# Mutating a minibinder against CsoS1D

The target is the circularly permuted BMC domain of the carboxysome shell protein CsoS1D from Prochlorococcus marinus subsp. pastoris.

Target sequence: ELRTYVFLDSLQPQLAAYMGTVSRGFLPIPGDSCLWMEVSPGMAVHRVTDIALKASNVRLGQMIVERAFGSLALYHKDQSTVLHSGDVVLDAIGSEVRKRTKP

Starting binder sequence: HERREIAARLMRLRRAALASPEGVARLEMRLSNGTRVIINLFVDMNNIDEADVDRRIARIARMLGIQIHH

In silico complex, binder last:
């Protein structure tokens, strides 16, 4: 189940540096679009991440698993690519809610 | 003073999500540096945990409010 969805259309240098300090995957580049999501239960984040990476050529910046939830951060220079992966994920885990929150 | 405006918008997002029958609220805003931000917050209305919502809001605020500018 989706908990949080945050989209940034262009990472500024300071924010890209901040995101880089918490990333354990690819480092974000200033100007990239970023999508950060939290899902529950935490184990679901593995499936969600696989879906997102297969849907488009987004870069995985981080995937974190905690007790109650998991989170992931995705980057790409094109915002449409990031949003597409987000849409595919939303469809896979909560289609009725996604219809209310379309990008 | 932009940090204060962002905080107010995030608090409205929190309130809207908790008041929503579906537990869903959306915030769209443009930062002073030109970045467009879209936030969707989803609350499990069958197991409402306001402290968890506050933690999620605080993380979003940190992402946005700490490094926007001075």
């Amino acid at each position: 189940e989706l908990r949080t969805y945050v989209f940034l259309d262009s990472l500024q240098p300071q924010l890209a540096a901040y995101m880089g300090t918490v990333s354990r995957g690819f480092l974000p580049i200033p100007g990239d679009s970023c999508l950060w999501m939290e899902v529950s239960p935490g184990m679901a984040v593995h499936r969600v991440t696989d879906i997102a990476l297969k849907a488009s050529n987004v870069r995985l910046g981080q995937m974190i698993v905690e007790r109650a939830f998991g989170s992931l951060a995705l980057y790409h220079k094109d915002q449409s690519t990031v949003l597409h992966s987000g849409d595919v994920v939303l469809d896979a885990i909560g289609s009725e809610v996604r219809k209310r929150t379309k990008p | 003073h932009e940090r204060r405006e962002i905080a107010a918008r995030l608090m409205r997002l929190r309130r809207a999500a908790l008041a929503s029958p579906e537990g869903v609220a959306r915030l769209e805003m443009r930062l002073s540096n030109g970045t467009r931000v879209i936030i969707n917050l989803f609350v499990d209305m069958n197991n409402i945990d306001e402290a968890d919502v506050d933690r999620r809001i605080a993380r979003i605020a940190r992402m946005l409010g700490i490094q926007i500018h001075h």

All structures, and all judgments of whether a mutation strengthens, weakens or preserves binding, are computed rather than measured.

## Valine 37 to alanine, isoleucine 48 to proline

This double mutant of the starting binder is predicted to be slightly affinity-enhancing and becomes the current lead. Val37, in the binder's second strand, rests against target Leu8, whereas alanine only grazes target Phe7 and Leu8. Loop position 48 makes no lasting contact as either residue, so the contacts leave the gain unexplained.

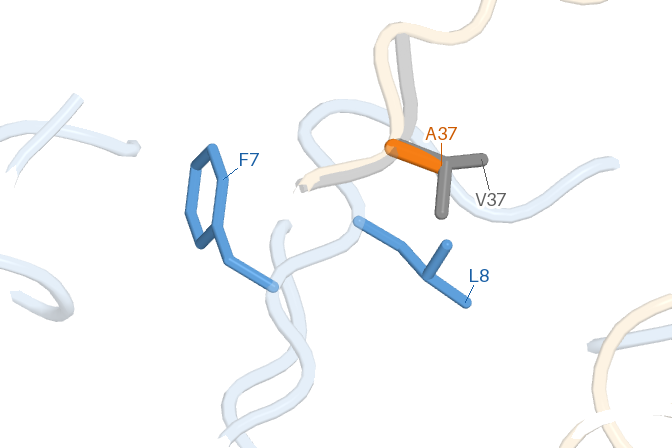
Valine 37 to alanine beside target Phe7 and Leu8, with the old side chain gray, the new one orange and target residues blue. Here and below, any dashes link polar atoms that lie close in one sampled model; the text goes by what most predictions agree on, which may be fewer bonds.

## Methionine 45 to lysine, arginine 62 to alanine

When these mutations enter the current lead, predicted binding holds steady, and neither is kept. Binder Arg62 lies against target Tyr18, which alanine scarcely reaches, while loop position 45 stays unengaged. The arginine's contact therefore seems dispensable.

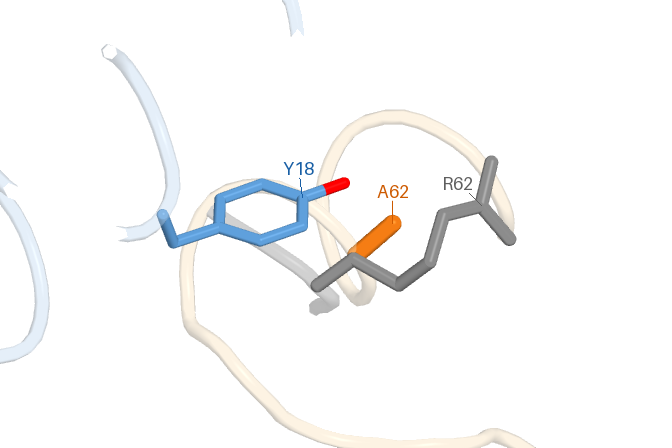
Arginine 62 to alanine beside target Tyr18.

## Asparagine 33 to leucine, threonine 35 to histidine, isoleucine 39 to phenylalanine, phenylalanine 42 to tryptophan

Swapped into the current lead, these mutations severely impair predicted binding and are dropped. In the lead, Asn33 hydrogen-bonds to target Gln12, Thr35 meets target Leu8, Ile39 meets target Val6, and Phe42 covers target Leu2, Arg3 and Val97. The mutant cannot be placed reliably on the target. Larger rings may crowd the paired strands, but no single mutation can be blamed.

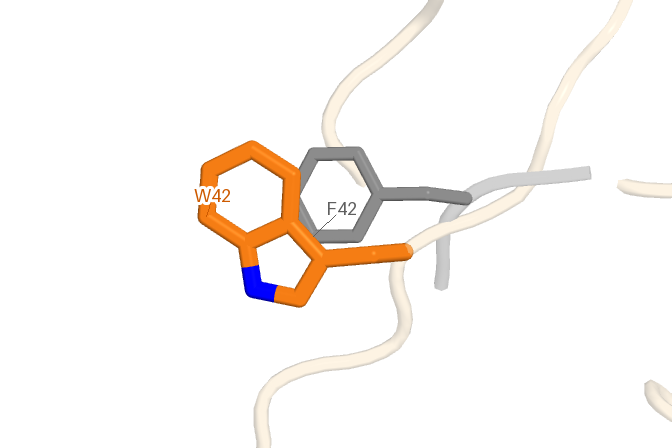
Phenylalanine 42 to tryptophan, with the old binder laid onto the new pose and no target residue near enough to draw.

## Threonine 35 to serine

The serine mutant is computed to be affinity-neutral, so threonine stays. Thr35 touches target Leu8 and hydrogen-bonds to the backbone of target Ser10, whereas serine simply leans on Ser10. The threonine's contacts may be minor, or offset by new ones such as a salt bridge from binder Arg59 to target Glu66.

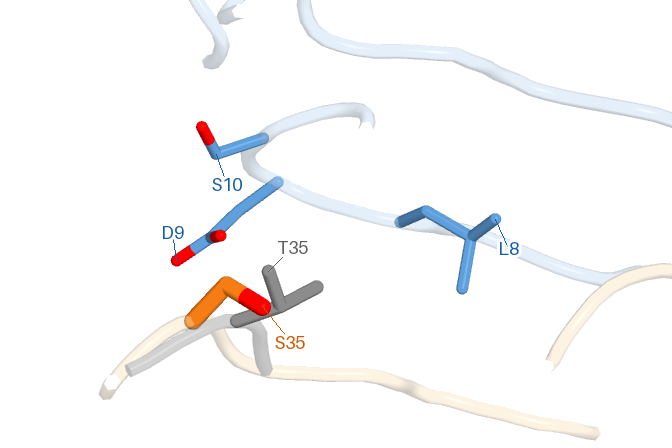
Threonine 35 to serine beside target Leu8, Asp9 and Ser10.

## Arginine 62 to phenylalanine, leucine 64 to tyrosine

With both mutations in the binder's second helix, predicted binding declines sharply, and the lead is unchanged. Beforehand, Arg62 rests on target Tyr18 and Leu64 brushes target Leu8 and Leu15. Afterward, no dependable binding arrangement emerges. Tyrosine may be too bulky or polar for the leucine's site, although its effect is not isolated.

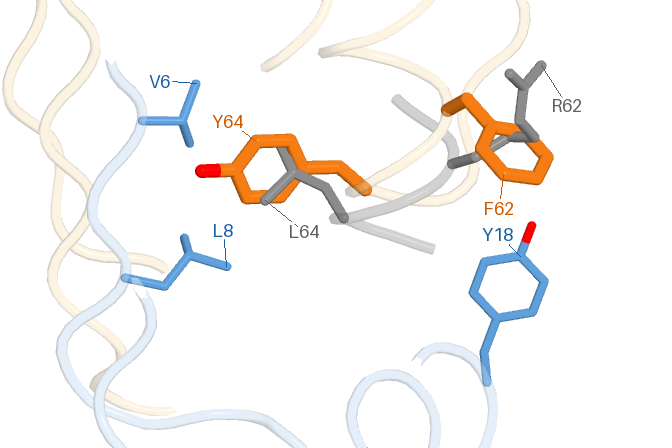
Leucine 64 to tyrosine and arginine 62 to phenylalanine, with target Val6, Leu8 and Tyr18.

## Phenylalanine 42 to valine, arginine 56 to glutamine

This pair does not appreciably alter predicted binding and is not retained. Val42 loses target Val97 but keeps the contacts with target Leu2 and Arg3, including the backbone hydrogen bond. Gln56 still bonds to the backbone of target Arg3, removes a positive charge beside it and adds a hydrogen bond to target Thr4. These changes may cancel, or each may matter little.

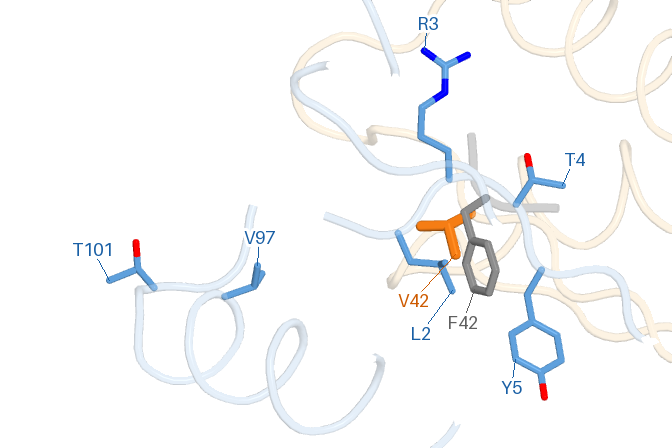
Phenylalanine 42 to valine, with target Leu2, Arg3 and Val97 among the surrounding residues.

## Alanine 7 to leucine, methionine 11 to glutamine, asparagine 40 to arginine, alanine 51 to aspartate

This mutant is predicted to be strongly affinity-enhancing, and all four mutations pass into the current lead. Position 40 keeps its backbone pairing with target Tyr5, but arginine trades asparagine's contact with target Thr101 for packing against target Tyr5 and Leu90. Its long chain and flat guanidinium group suit such aliphatic and aromatic surfaces. Elsewhere, binder Phe42 reaches target Leu90, and the backbone of binder Ile66 bonds to target Gln14.

Arg40 is a plausible contributor, but the other three positions could act through the binder's fold despite making no persistent target contact.

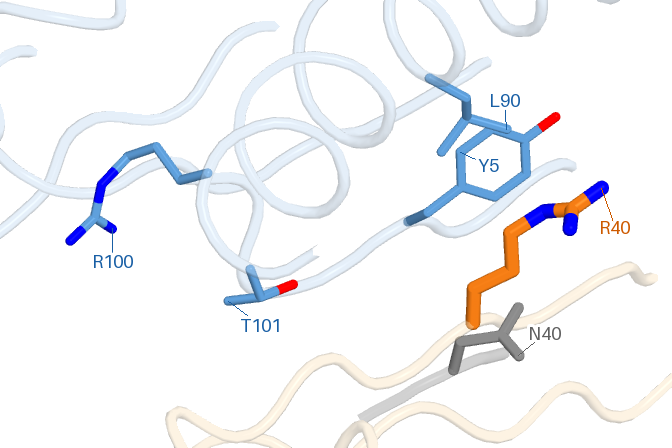
Asparagine 40 to arginine among target Tyr5, Leu90, Arg100 and Thr101.

## Threonine 35 to valine, arginine 56 to aspartate, arginine 62 to isoleucine, isoleucine 66 to phenylalanine

When this set is introduced, modelled binding declines, and it is discarded. Asp56 forms a salt bridge with target Arg3 but sits near the like-charged target Glu38, and binder Asp52 loses its own bridge to Arg3. Phe66 still covers target Gln14, Leu15 and Tyr18 but lacks the backbone bond to Gln14. Val35 keeps target Leu8, while Ile62 loses a faint contact with Tyr18. A new salt bridge may offer little when an existing one disappears.

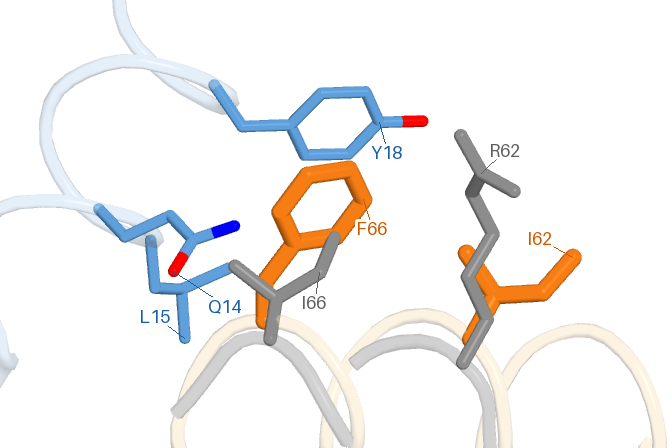
Isoleucine 66 to phenylalanine and arginine 62 to isoleucine, with target Gln14, Leu15 and Tyr18.

## Arginine 9 to alanine, alanine 37 to leucine, arginine 40 to glutamate, histidine 69 to asparagine

Placed in the current lead, these mutations greatly impair computed binding and are rejected. Glu40 retains the backbone pairing but gives up packing against target Tyr5 and Leu90 for a salt bridge with target Arg100. Asn69 loses the backbone bond to target Gln14, Leu37 meets target Leu8, and binder position 9 remains unengaged. The result fits a role for Arg40 without proving it.

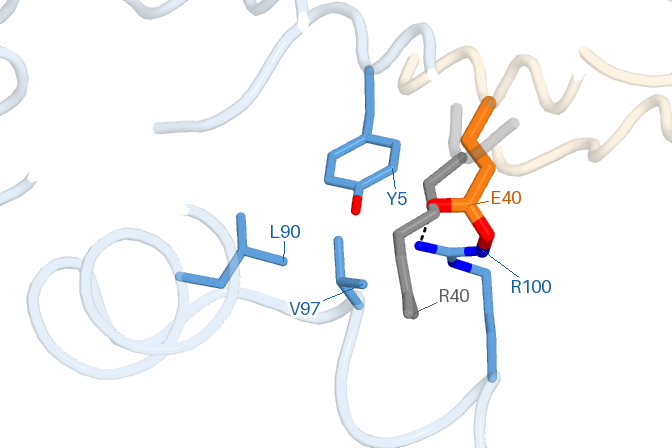
Arginine 40 to glutamate among target Tyr5, Leu90, Val97 and Arg100.

## Glycine 65 to isoleucine

The isoleucine mutant is expected to be affinity-neutral, and glycine remains. Neither residue engages the target consistently, which may be why this helical position tolerates added bulk.

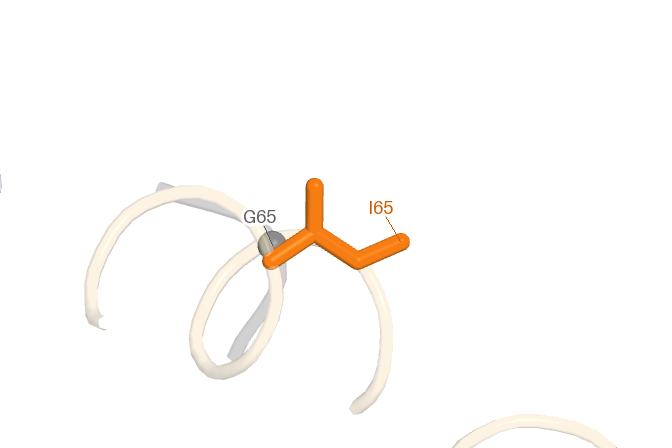
Glycine 65 to isoleucine, with no target residue close enough to show.

## Arginine 36 to methionine, isoleucine 38 to phenylalanine, arginine 62 to tyrosine, leucine 64 to methionine

When the lead takes on these mutations, predicted binding falls steeply, so none is kept. Met36 and Phe38 preserve the backbone pairing with target Asp9 and Phe7, but methionine lacks arginine's hydrogen bond to target Gln79. Tyr62 touches target Val22 and bonds through its backbone to target Tyr18, while Met64 skims target Leu15 and Tyr18.

Binder Arg40 and Phe42 both lose target Leu90, and binder Ile66 loses its bond to target Gln14. Strand pairing alone appears insufficient.

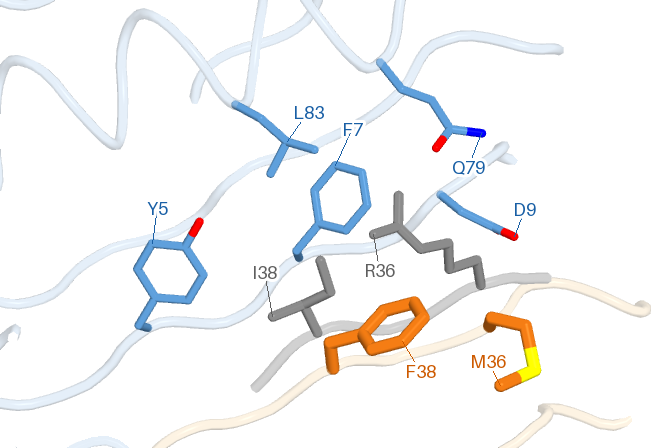
Arginine 36 to methionine and isoleucine 38 to phenylalanine, with target Tyr5, Phe7, Asp9, Gln79 and Leu83.

## Arginine 56 to glutamine, isoleucine 66 to methionine

Swapped in together, these mutations impair predicted binding and are set aside. Gln56 again adds a hydrogen bond to target Thr4. Met66 keeps target Leu15 and Tyr18 but releases target Gln14, which also loses its bonds to the backbones of binder Gln67 and His69. Because Gln56 is tolerated in an earlier pair, methionine is the likelier cause, though the backgrounds differ.

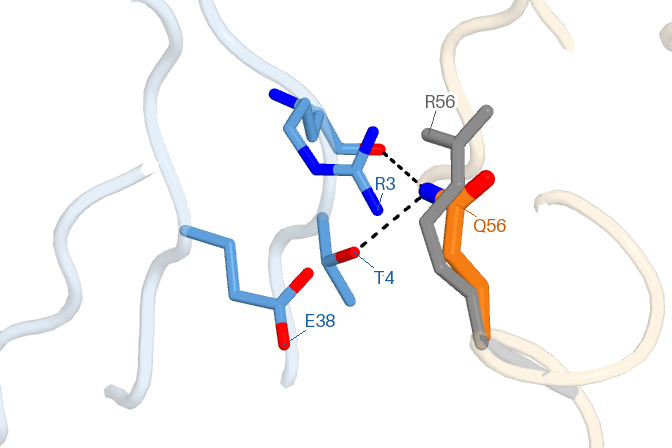
Arginine 56 to glutamine beside target Arg3, Thr4 and Glu38.

## Alanine 37 to tyrosine, arginine 59 to asparagine

This mutant is modelled as affinity-neutral and is not carried forward. Tyr37, like alanine, only brushes target Phe7 and Leu8. Asn59 grazes target Trp36 and sheds both a salt bridge with target Glu38 and a repulsion from target Arg3, changes that may balance. Binder Ile66 and Gln67 lose their backbone bonds to target Gln14, so those bonds do not seem essential.

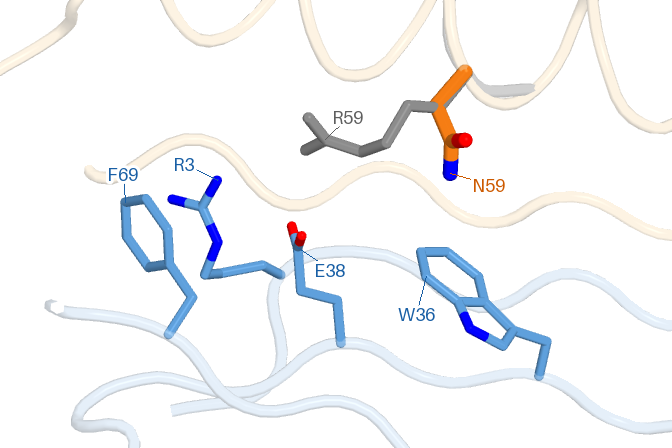
Arginine 59 to asparagine among target Arg3, Trp36, Glu38 and Phe69.

## Histidine 1 to aspartate

When aspartate replaces the binder's first residue, predicted binding improves slightly, and this mutant becomes the current lead. Neither residue has a stable target contact, so the interface offers no explanation.

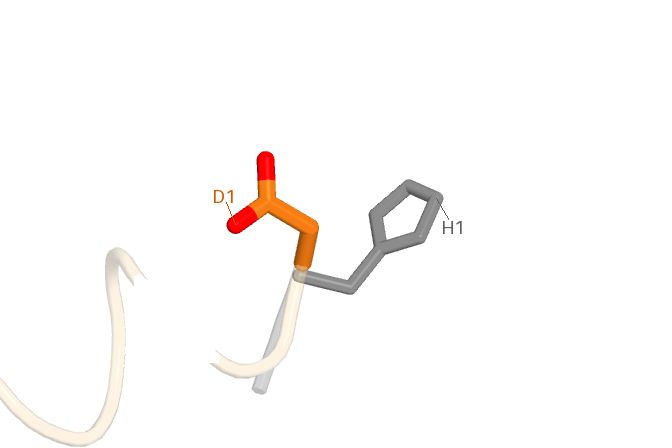
Histidine 1 to aspartate, with no target residue within drawing range.

## Aspartate 52 to glutamine, isoleucine 68 to glutamine

Introduced into the current lead, this pair weakens predicted binding and is dropped. Gln52 still touches target Arg3 but cannot form aspartate's salt bridge. Position 68 hardly meets target Gln14 in either form, making the lost charge pair the more likely cause.

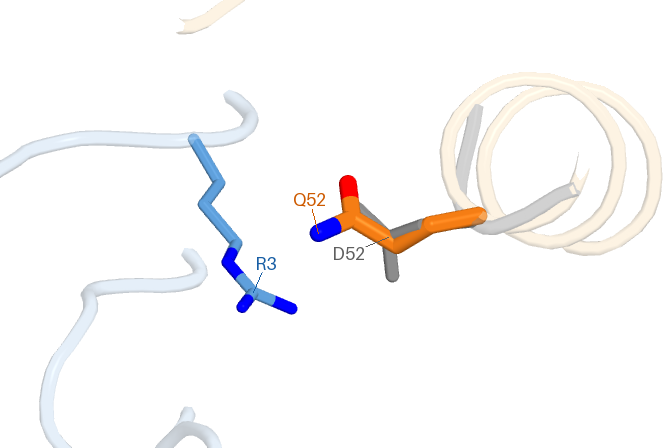
Aspartate 52 to glutamine beside target Arg3.

## What the target wants from a binder

The best design is predicted to bind far better than the starting one. It carries histidine 1 to aspartate, alanine 7 to leucine, methionine 11 to glutamine, valine 37 to alanine, asparagine 40 to arginine, isoleucine 48 to proline and alanine 51 to aspartate.

Final sequence: DERREILARLQRLRRAALASPEGVARLEMRLSNGTRAIIRLFVDMNNPDEDDVDRRIARIARMLGIQIHH

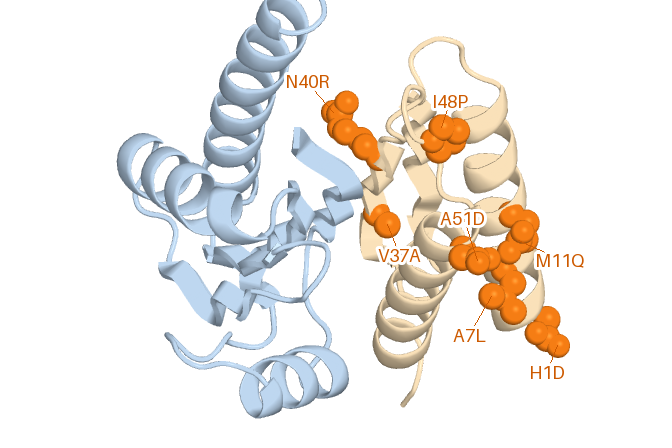
The whole final complex, with the target pale blue, the binder pale orange and side chains that differ from the start as orange spheres.

The predictions favor a binder strand whose positions 36, 38, 40 and 42 pair with the backbones of target Asp9, Phe7, Tyr5 and Arg3. Along it, they favor arginine at 36 to reach target Gln79, isoleucines at 38 and 39 against target Phe7 and Val6, arginine at 40 across target Tyr5 and Leu90, and a hydrophobic residue at 42.

In the binder's second helix, they favor an acid at 52 opposite target Arg3 and isoleucine at 66 against target Gln14, Leu15 and Tyr18. Binder positions 35, 37, 59 and 65 accept some variation.

They disfavor combinations that put acids at binder positions 40 or 56, even with a new salt bridge, or larger aromatic groups at 38, 39, 42, 62, 64 or 66. Most of these preferences come from grouped mutations, so they apply more firmly to the combinations than to any one residue.